# Side-chain swaps in a minibinder against a Magnaporthaceae AA1-like protein

The target was an AA1-like domain-containing protein from Magnaporthaceae.

Target sequence: MRGLLLLATSIWTAAALPSWTPPPRVLRPRQSVCQDTPKSAHVADFAAYFASDGDENKTTISFGYSDPGTGISTTCRRDPSRAPVYPIPGTLARYPCDNRLVEFSWIAENWMGKDQLSLMEASCPPANVTDPQGLRGIEASGLAFLNMTCLESQGNGTRGPGRECSSPDLDVKFSSLAPRPFPLGRI

Starting binder sequence: ELYVIPHHLLGILKFMNEKEFEKMFEETIKILKAYLVDGGKMSEKDFKKFKKENYKLAYKEWKKRQ

Predicted starting complex, target first:
């Protein structure tokens, strides 16, 4: 399990390349987000489709994402045309949003039997940080348990039978802070 | 509330022995110290308390998965 070792003792030092750095300077002019640790985000217009045949490759998820504290506003999507990212092989897929500082993961029926949306927003180091370890990017993360309303769909000319689901808008509190994993090669 | 292990990575803990877990925690905390203490967001005294509290939480989560 390579992904397990990457998070374990050797993952942080030996197997993971130091391929991630603080977000590039080019991102600061259009975003004030690099100054503060993310605290919460708003999820809007959540919509999902799950195929009746159980093919996870047909799953689509979309929602609006905004963090007024950092100034990020973006759209997040998972669909068959978008490849997931596995920064630690063998772990949950992560899906970059249109603003790649934001990523999300989806877990149907998690360990509590609930549908879970996980959000991760990268934070830039403060300008006064000079320690090389602090110049590595970090990310805040939080999770939401969605109250989805789903309707069966017989499909149309573009997609087959499945469930079309929506959820009320919600706020997600960021309760975890950790180094953003280095991007690894594709699995 | 876990501050040092993102919720989507909790499943990885079950594959770590104690030495691997300890090393992962210490490496994570070094990065957070640079960000929080050297970044002026937290005093060194408060960071020592933060580290102790987060170690207890992380260790409890790791043990649950063994």
């Amino acid at each position: 399990m390579r992904g397990l070792l990457l998070l374990a003792t050797s993952i942080w030092t030996a197997a993971a390349l130091p391929s991630w750095t603080p977000p590039p300077r080019v991102l600061r002019p259009r975003q004030s987000v690099c100054q503060d640790t993310p605290k919460s985000a708003h999820v809007a217009d959540f919509a999902a489709y799950f195929a009746s045949d159980g093919d996870e490759n047909k799953t689509t998820i979309s929602f609006g994402y905004s963090d007024p504290g950092t100034g990020i506003s973006t759209t997040c999507r998972r669909d068959p045309s978008r490849a997931p990212v596995y920064p630690i092989p063998g772990t949950l897929a992560r899906y970059p949003c249109d603003n790649r500082l934001v990523e999300f993961s989806w877990i149907a029926e998690n360990w509590m039997g609930k549908d879970q949306l996980s959000l991760m927003e990268a934070s830039c180091p403060p300008a006064n940080v000079t320690d090389p370890q602090g110049l590595r990017g970090i990310e805040a993360s939080g999770l939401a348990f969605l109250n989805m309303t789903c309707l069966e769909s017989q499909g149309n000319g573009t997609r087959g039978p499945g469930r079309e689901c929506s959820s009320p808008d919600l706020d997600v509190k960021f309760s975890s802070l950790a180094p953003r994993p280095f991007p690894l090669g594709r699995i | 509330e876990l501050y040092v292990i993102p919720h989507h990575l909790l499943g990885i803990l079950k594959f770590m022995n104690e030495k691997e877990f300890e090393k992962m925690f210490e490496e994570t905390i070094k990065i957070l110290k640079a960000y929080l203490v050297d970044g002026g967001k937290m005093s060194e005294k408060d960071f020592k308390k933060f580290k102790k509290e987060n170690y207890k939480l992380a260790y409890k989560e790791w043990k649950k998965r063994q």

All structures and outcomes here were predicted by computer, and none was confirmed by experiment.

## The binder's N-terminal loop and first two helices

The first variant combined V4F/M24I/D38E/G39H, and the modelled interaction got weaker. Binder D38 had made a backbone hydrogen bond with target N128 while lying near the like charge of target D131; the other three positions had made little or no contact. The variant could not be placed reliably on the target, leaving the cause unclear.

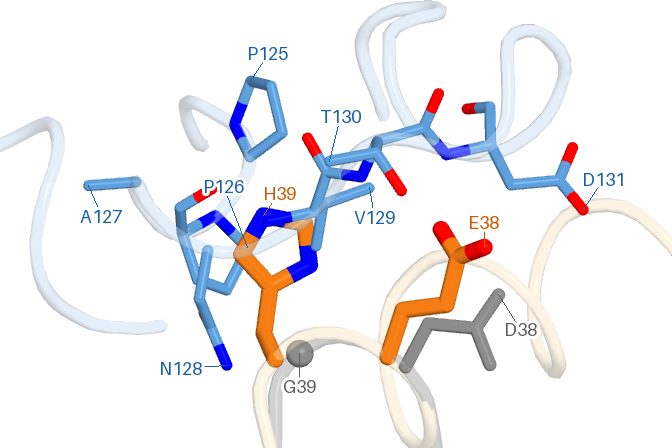
D38E and G39H near target N128 and D131, overlaid on the earlier pose, with old side chains gray, new ones orange and target residues blue. Each close-up shows one of several predicted models, with close polar atoms joined by dashes; the discussion ignores those that don't recur across predictions.

V4I/H7K/I12R also made a poorer predicted binder than the start. Binder H7 had rested against target L143, while binder V4 and I12 had grazed target L177 and L7. Two new positive charges near leucines may have been unfavorable, but no dependable pose emerged to show it.

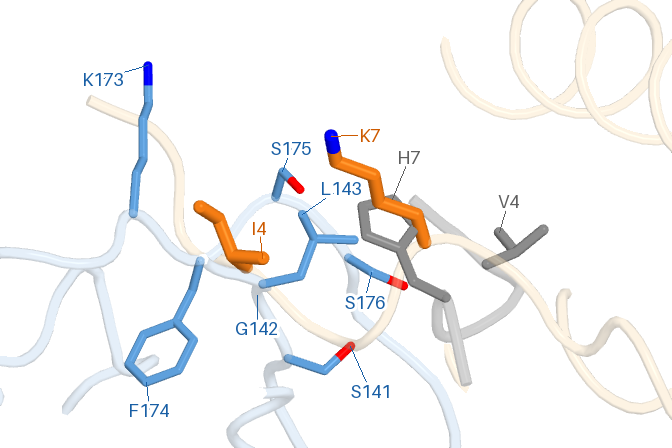
H7K and V4I on the earlier pose, near target L143, S175 and S176.

The predicted effect of P6S/E20G/A34G was negative. Binder P6 had lain against target A178, and binder A34 against target D131 and Q133. Removing a proline and putting two glycines into a helix could have loosened the binder, whose placement became uncertain. The starting sequence remained the working design.

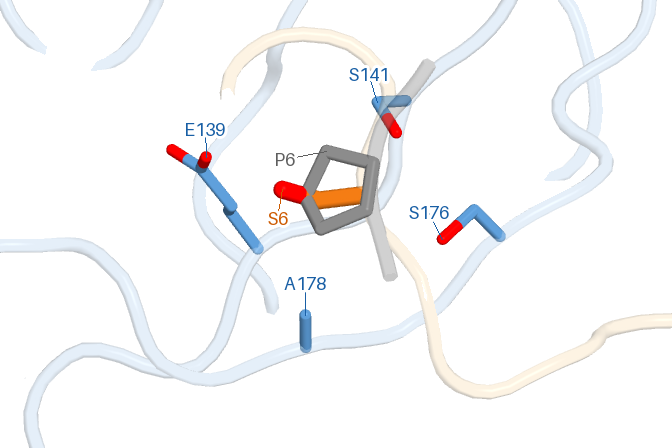
P6S beside target S176 and A178.

With E20L alone, the modelled interaction got much stronger. Binder E20, in helix 2, had lacked a steady partner, whereas leucine settled against target G185. The pose shifted, and binder I5, P6 and L9 all gained contact with target F182. The benefit may have come from this nonpolar cluster more than from the leucine's own contact. This became the working design.

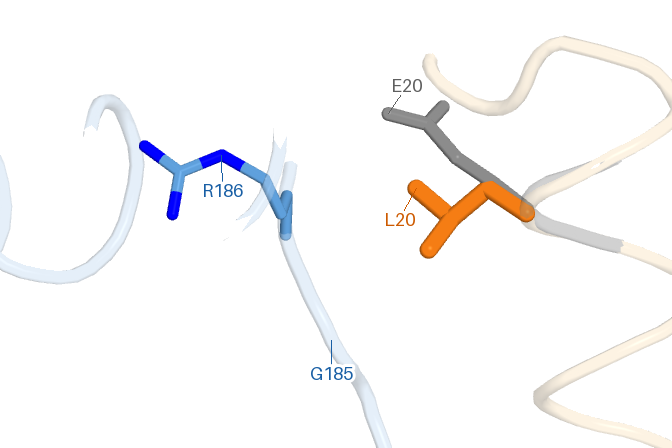
E20L near target G185 and R186, with the old binder overlaid on the new pose.

L9Q/I12R/K51Y gave a far poorer predicted binder, with no reliable placement. In helix 1, L9 had touched target I88 and F182, and I12 had touched target F182 and L184; binder K51 had had no steady contact. Polar replacements probably suited that greasy patch badly, though the swaps were not separated here.

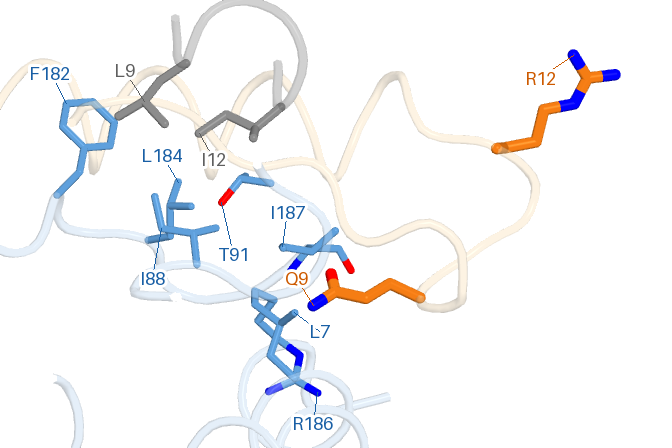
L9Q and I12R on the earlier pose, near target I88, F182 and L184.

## The target's N-terminal segment and the strand around L177

Y3N/K30E/K33Y/K51Y had a positive predicted effect. Binder N3 kept the backbone pairing with target L177 and added hydrogen bonds with target S175 and S176. The three lysines had lacked steady partners, but in the shifted pose binder E30 met target P23, binder Y33 lay against target W20, P22 and R28, and binder Y51 touched target W20 and hydrogen-bonded to the backbone of target P18.

Binder D38 also gained salt bridges with target R25 and R28. Tyrosine rings generally sit well against tryptophan and proline, but no single swap could be credited. All four entered the working design.

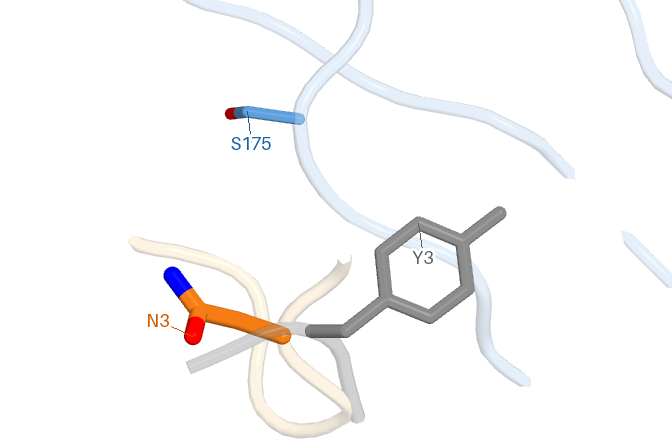
Y3N beside target S175, with the old binder overlaid on the new pose.

## Helix 1 and the proline before it

P6A made the modelled interaction much weaker. The binder's proline had nestled against target A178 and F182, and with alanine no trustworthy pose was found. The ring probably supplied both nonpolar surface and a stiff entry into helix 1.

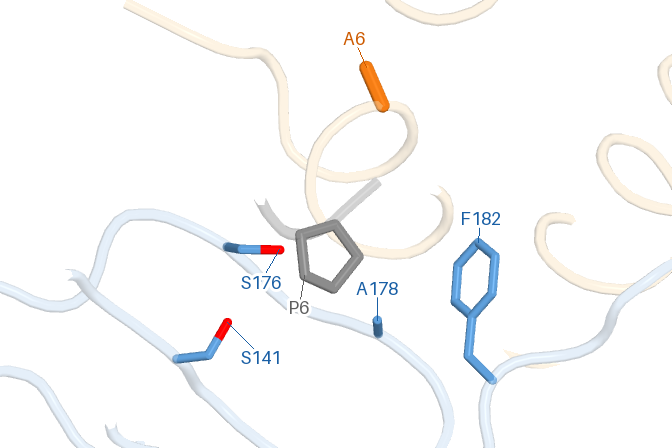
P6A on the earlier pose, near target A178 and F182.

For I12R on its own, the predicted effect was strongly negative. Binder I12 had only brushed target T91 and L184, yet the variant could not be confidently positioned. A long, charged side chain seemed to fit this largely nonpolar area poorly, which may also have affected the earlier variants containing it.

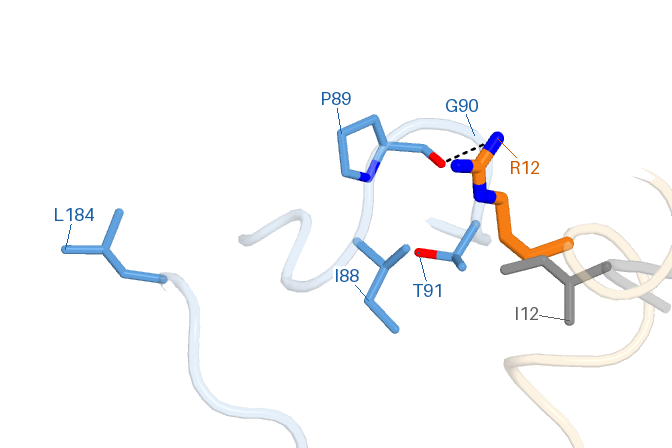
I12R near target I88, T91 and L184.

H8F produced a much poorer predicted binder, again of uncertain placement. Binder H8 had hydrogen-bonded to target S118 and leaned on target M120. Phenylalanine retains a ring but lacks histidine's nitrogens, suggesting that this site needed a polar group or a smaller ring.

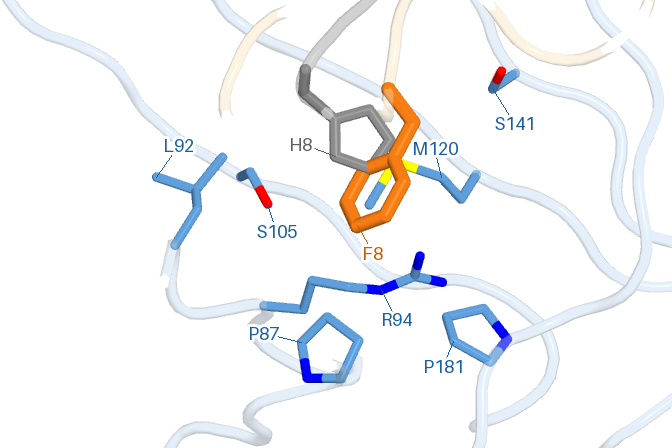
H8F among target L92, R94 and M120.

With H7P/H8F/L9R/M24Y, the modelled interaction weakened sharply and the pose became unreliable. Binder H7 had contacted target W111 and L143, while binder L9 and M24 both touched target F182. H8F had been damaging enough alone, so any added cost of the other swaps was unknown. The working design stayed unchanged.

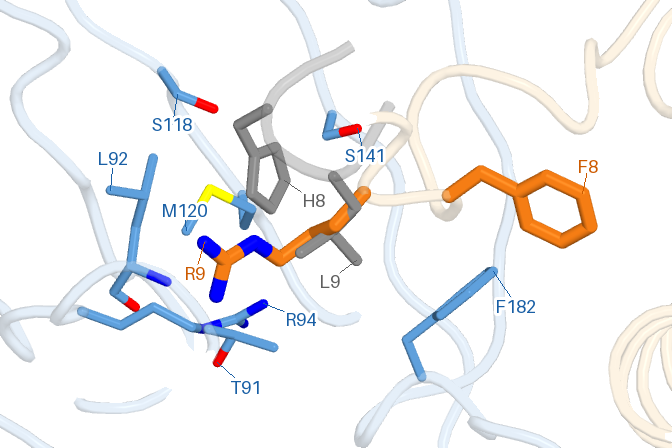
H8F and L9R on the earlier pose, near target T91, S118 and F182.

## Helix 2 and the target's C-terminal tail

L20E/I29L/L57M yielded a better predicted binder. Binder L20 had by now been only skimming the target's tail; the restored glutamate touched target G185 and formed a salt bridge with target R186. Binder position 29 lost its contact with target W20, position 57 still had no steady partner, and binder K23 gained contact with target I187.

All three swaps were carried forward. The salt bridge was a plausible contributor, though not isolated. Since replacing this same glutamate had helped earlier, its value may have depended on the intervening shifts in pose.

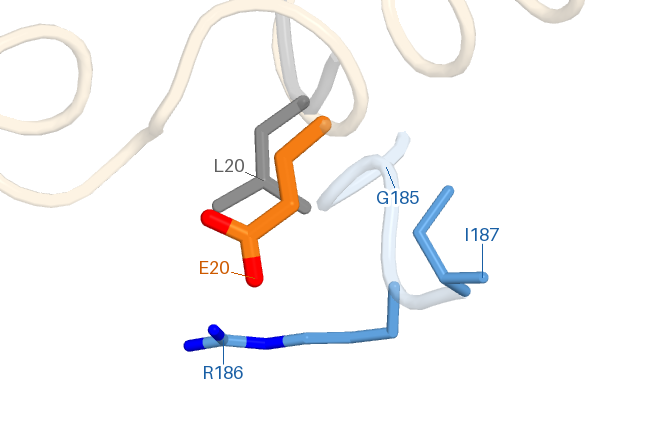
L20E beside target G185, R186 and I187.

The predicted effect of H7W/F15N/E30Y was strongly negative. Binder H7 had sat against target W111 and L143, binder E30 against target P23, and binder F15 only lightly against target G90. Larger rings at positions 7 and 30 might have crowded their neighbors, but there was no credible pose to check.

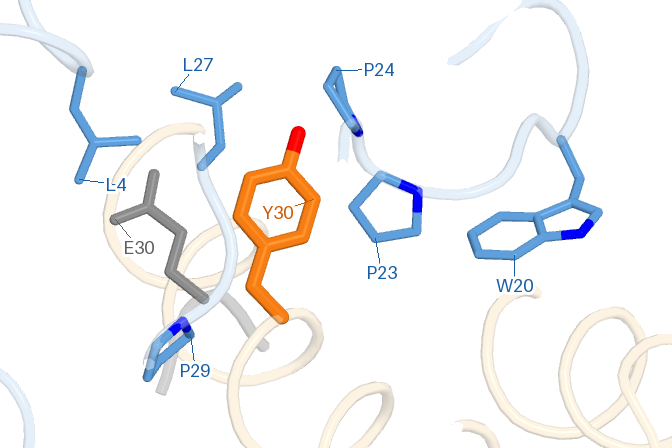
E30Y near target W20, P23 and P24.

E27W alone left the modelled interaction far weaker. Binder E27 had lain against target P183, and the variant found no dependable placement. Although aromatic rings often suit proline, tryptophan may have been too bulky here.

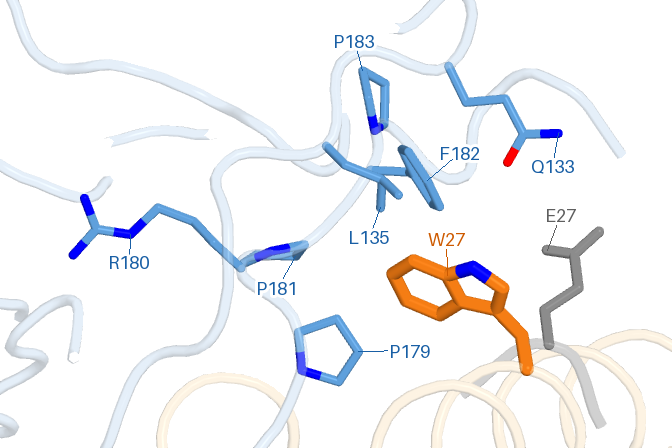
E27W near target P179, F182 and P183.

K19L/M24F/K41V resulted in a far poorer predicted binder. Binder position 19 lost target I187, binder F24 kept methionine's contacts with target F182 and P183, and binder V41 met target C34. As the pose shifted, binder H8 lost a hydrogen bond to target R94, and binder E20 lost its salt bridge. New nonpolar contacts elsewhere apparently did not make up for these losses.

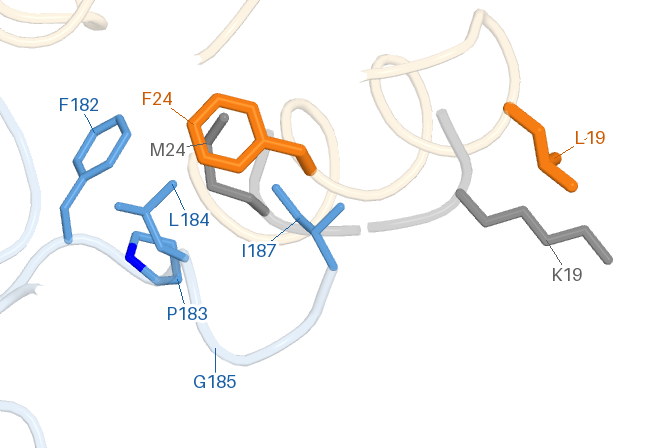
M24F and K19L near target F182, P183 and I187.

## Around binder Y35, N3 and H8

After I5Q/K23R/Y35D, the modelled interaction was much weaker, with no well-defined pose. Binder Y35 had fitted among target C34, C124, I138 and L177, hydrogen-bonding to target T37, S123 and the backbone of Q35. Binder I5 and K23 had both contacted the target's tail. A short, charged aspartate probably could not fill the tyrosine's place, although the other swaps may have contributed.

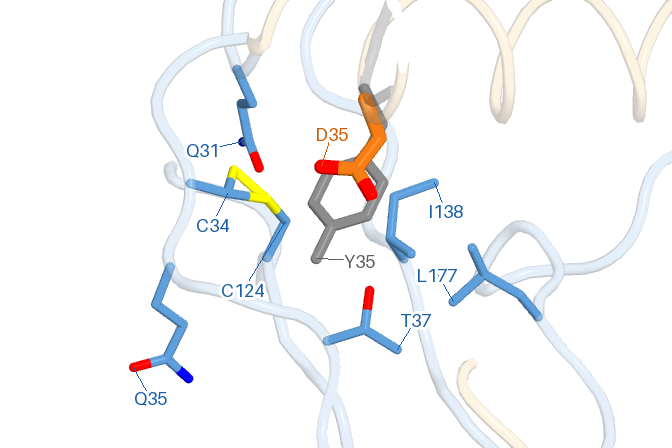
Y35D on the earlier pose, among target C34, T37, C124 and I138.

N3Y/E30F/Y33A/K63R had a large negative predicted effect. Binder N3 had paired with the target strand, and binder E30 and Y33 had met the target's N-terminal segment, while binder K63 had no steady partner. Removing the ring that lay against target W20, P22 and R28 was one likely cost, but the placement was too uncertain to tell.

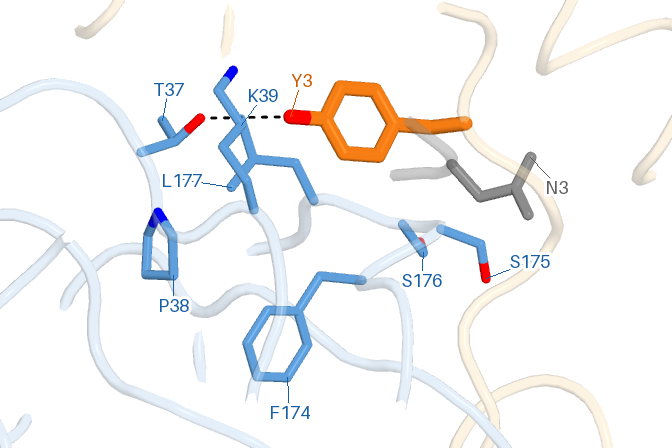
N3Y beside target S175, S176 and L177.

H7Y/K23I/L32F/K52M made a much poorer predicted binder. Binder F32 still touched target L177, but binder positions 7 and 23 lost their steady contacts, and binder position 52 traded target L17 for glancing contact with target P18 and W20. The shifted pose also broke binder N3's backbone bond with target S175, so the damage appeared widely spread.

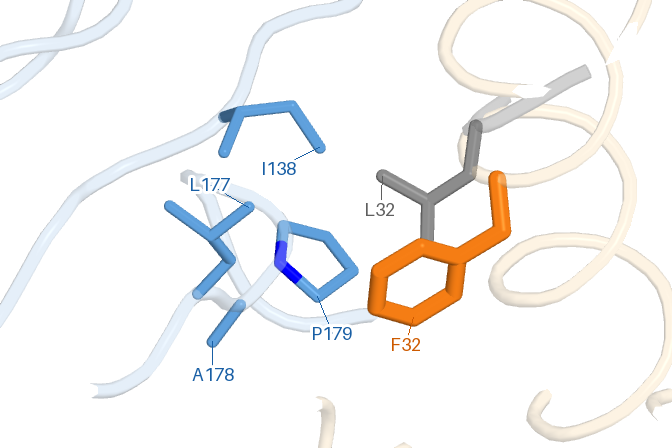
L32F near target I138, L177 and P179.

With N3L/H8Y/M24Y, the modelled interaction got far weaker. Binder L3 preserved the backbone bonds with target S175 and L177, which therefore did not require asparagine. Binder Y8 hydrogen-bonded to target E139 instead of R94 and S118, and binder Y24 lost target F182 and P183. The pose shifted and binder I5 also left target F182, suggesting that the larger rings fitted the previous arrangement poorly.

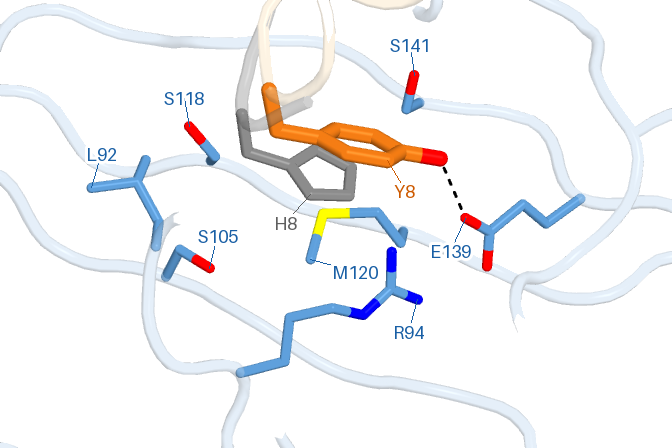
H8Y among target R94, S118, M120 and E139.

## What this target wants from a binder

The best design overall was the one reached with L20E/I29L/L57M, a far better predicted binder than the start. It carried Y3N/I29L/K30E/K33Y/K51Y/L57M, with position 20 back at glutamate.

Final binder sequence: ELNVIPHHLLGILKFMNEKEFEKMFEETLEILYAYLVDGGKMSEKDFKKFYKENYKMAYKEWKKRQ

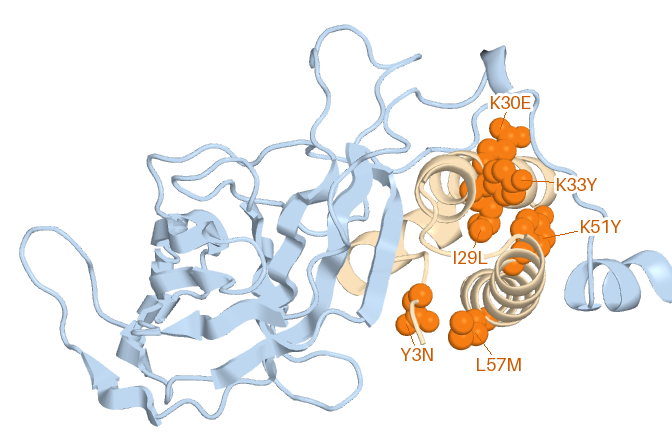
The final complex, with the target pale blue, the binder pale orange and side chains that differ from the start as orange spheres.

The predictions favored nonpolar binder residues at I5, P6, L9, I12 and M24, gathered around target F182 and L184. Nearby, they favored backbone pairing from binder position 3 to target S175 and L177, and a histidine at binder position 8 that could hydrogen-bond to target R94 and S118.

Tyrosines carried much of the remaining modelled interface: binder Y35 combined nonpolar contact with hydrogen bonds, while binder Y33 and Y51 met target W20. Acidic side chains at binder position 38 and, in the final pose, position 20 paired with target arginines. These preferences rested on contacts and combined swaps, so they were less certain.

The clearest things to avoid came from single swaps in the binder: alanine for P6, phenylalanine for H8, arginine for I12 and tryptophan for E27. Overall, the predictions favored keeping established contacts and offering new ones from positions that had no steady partner.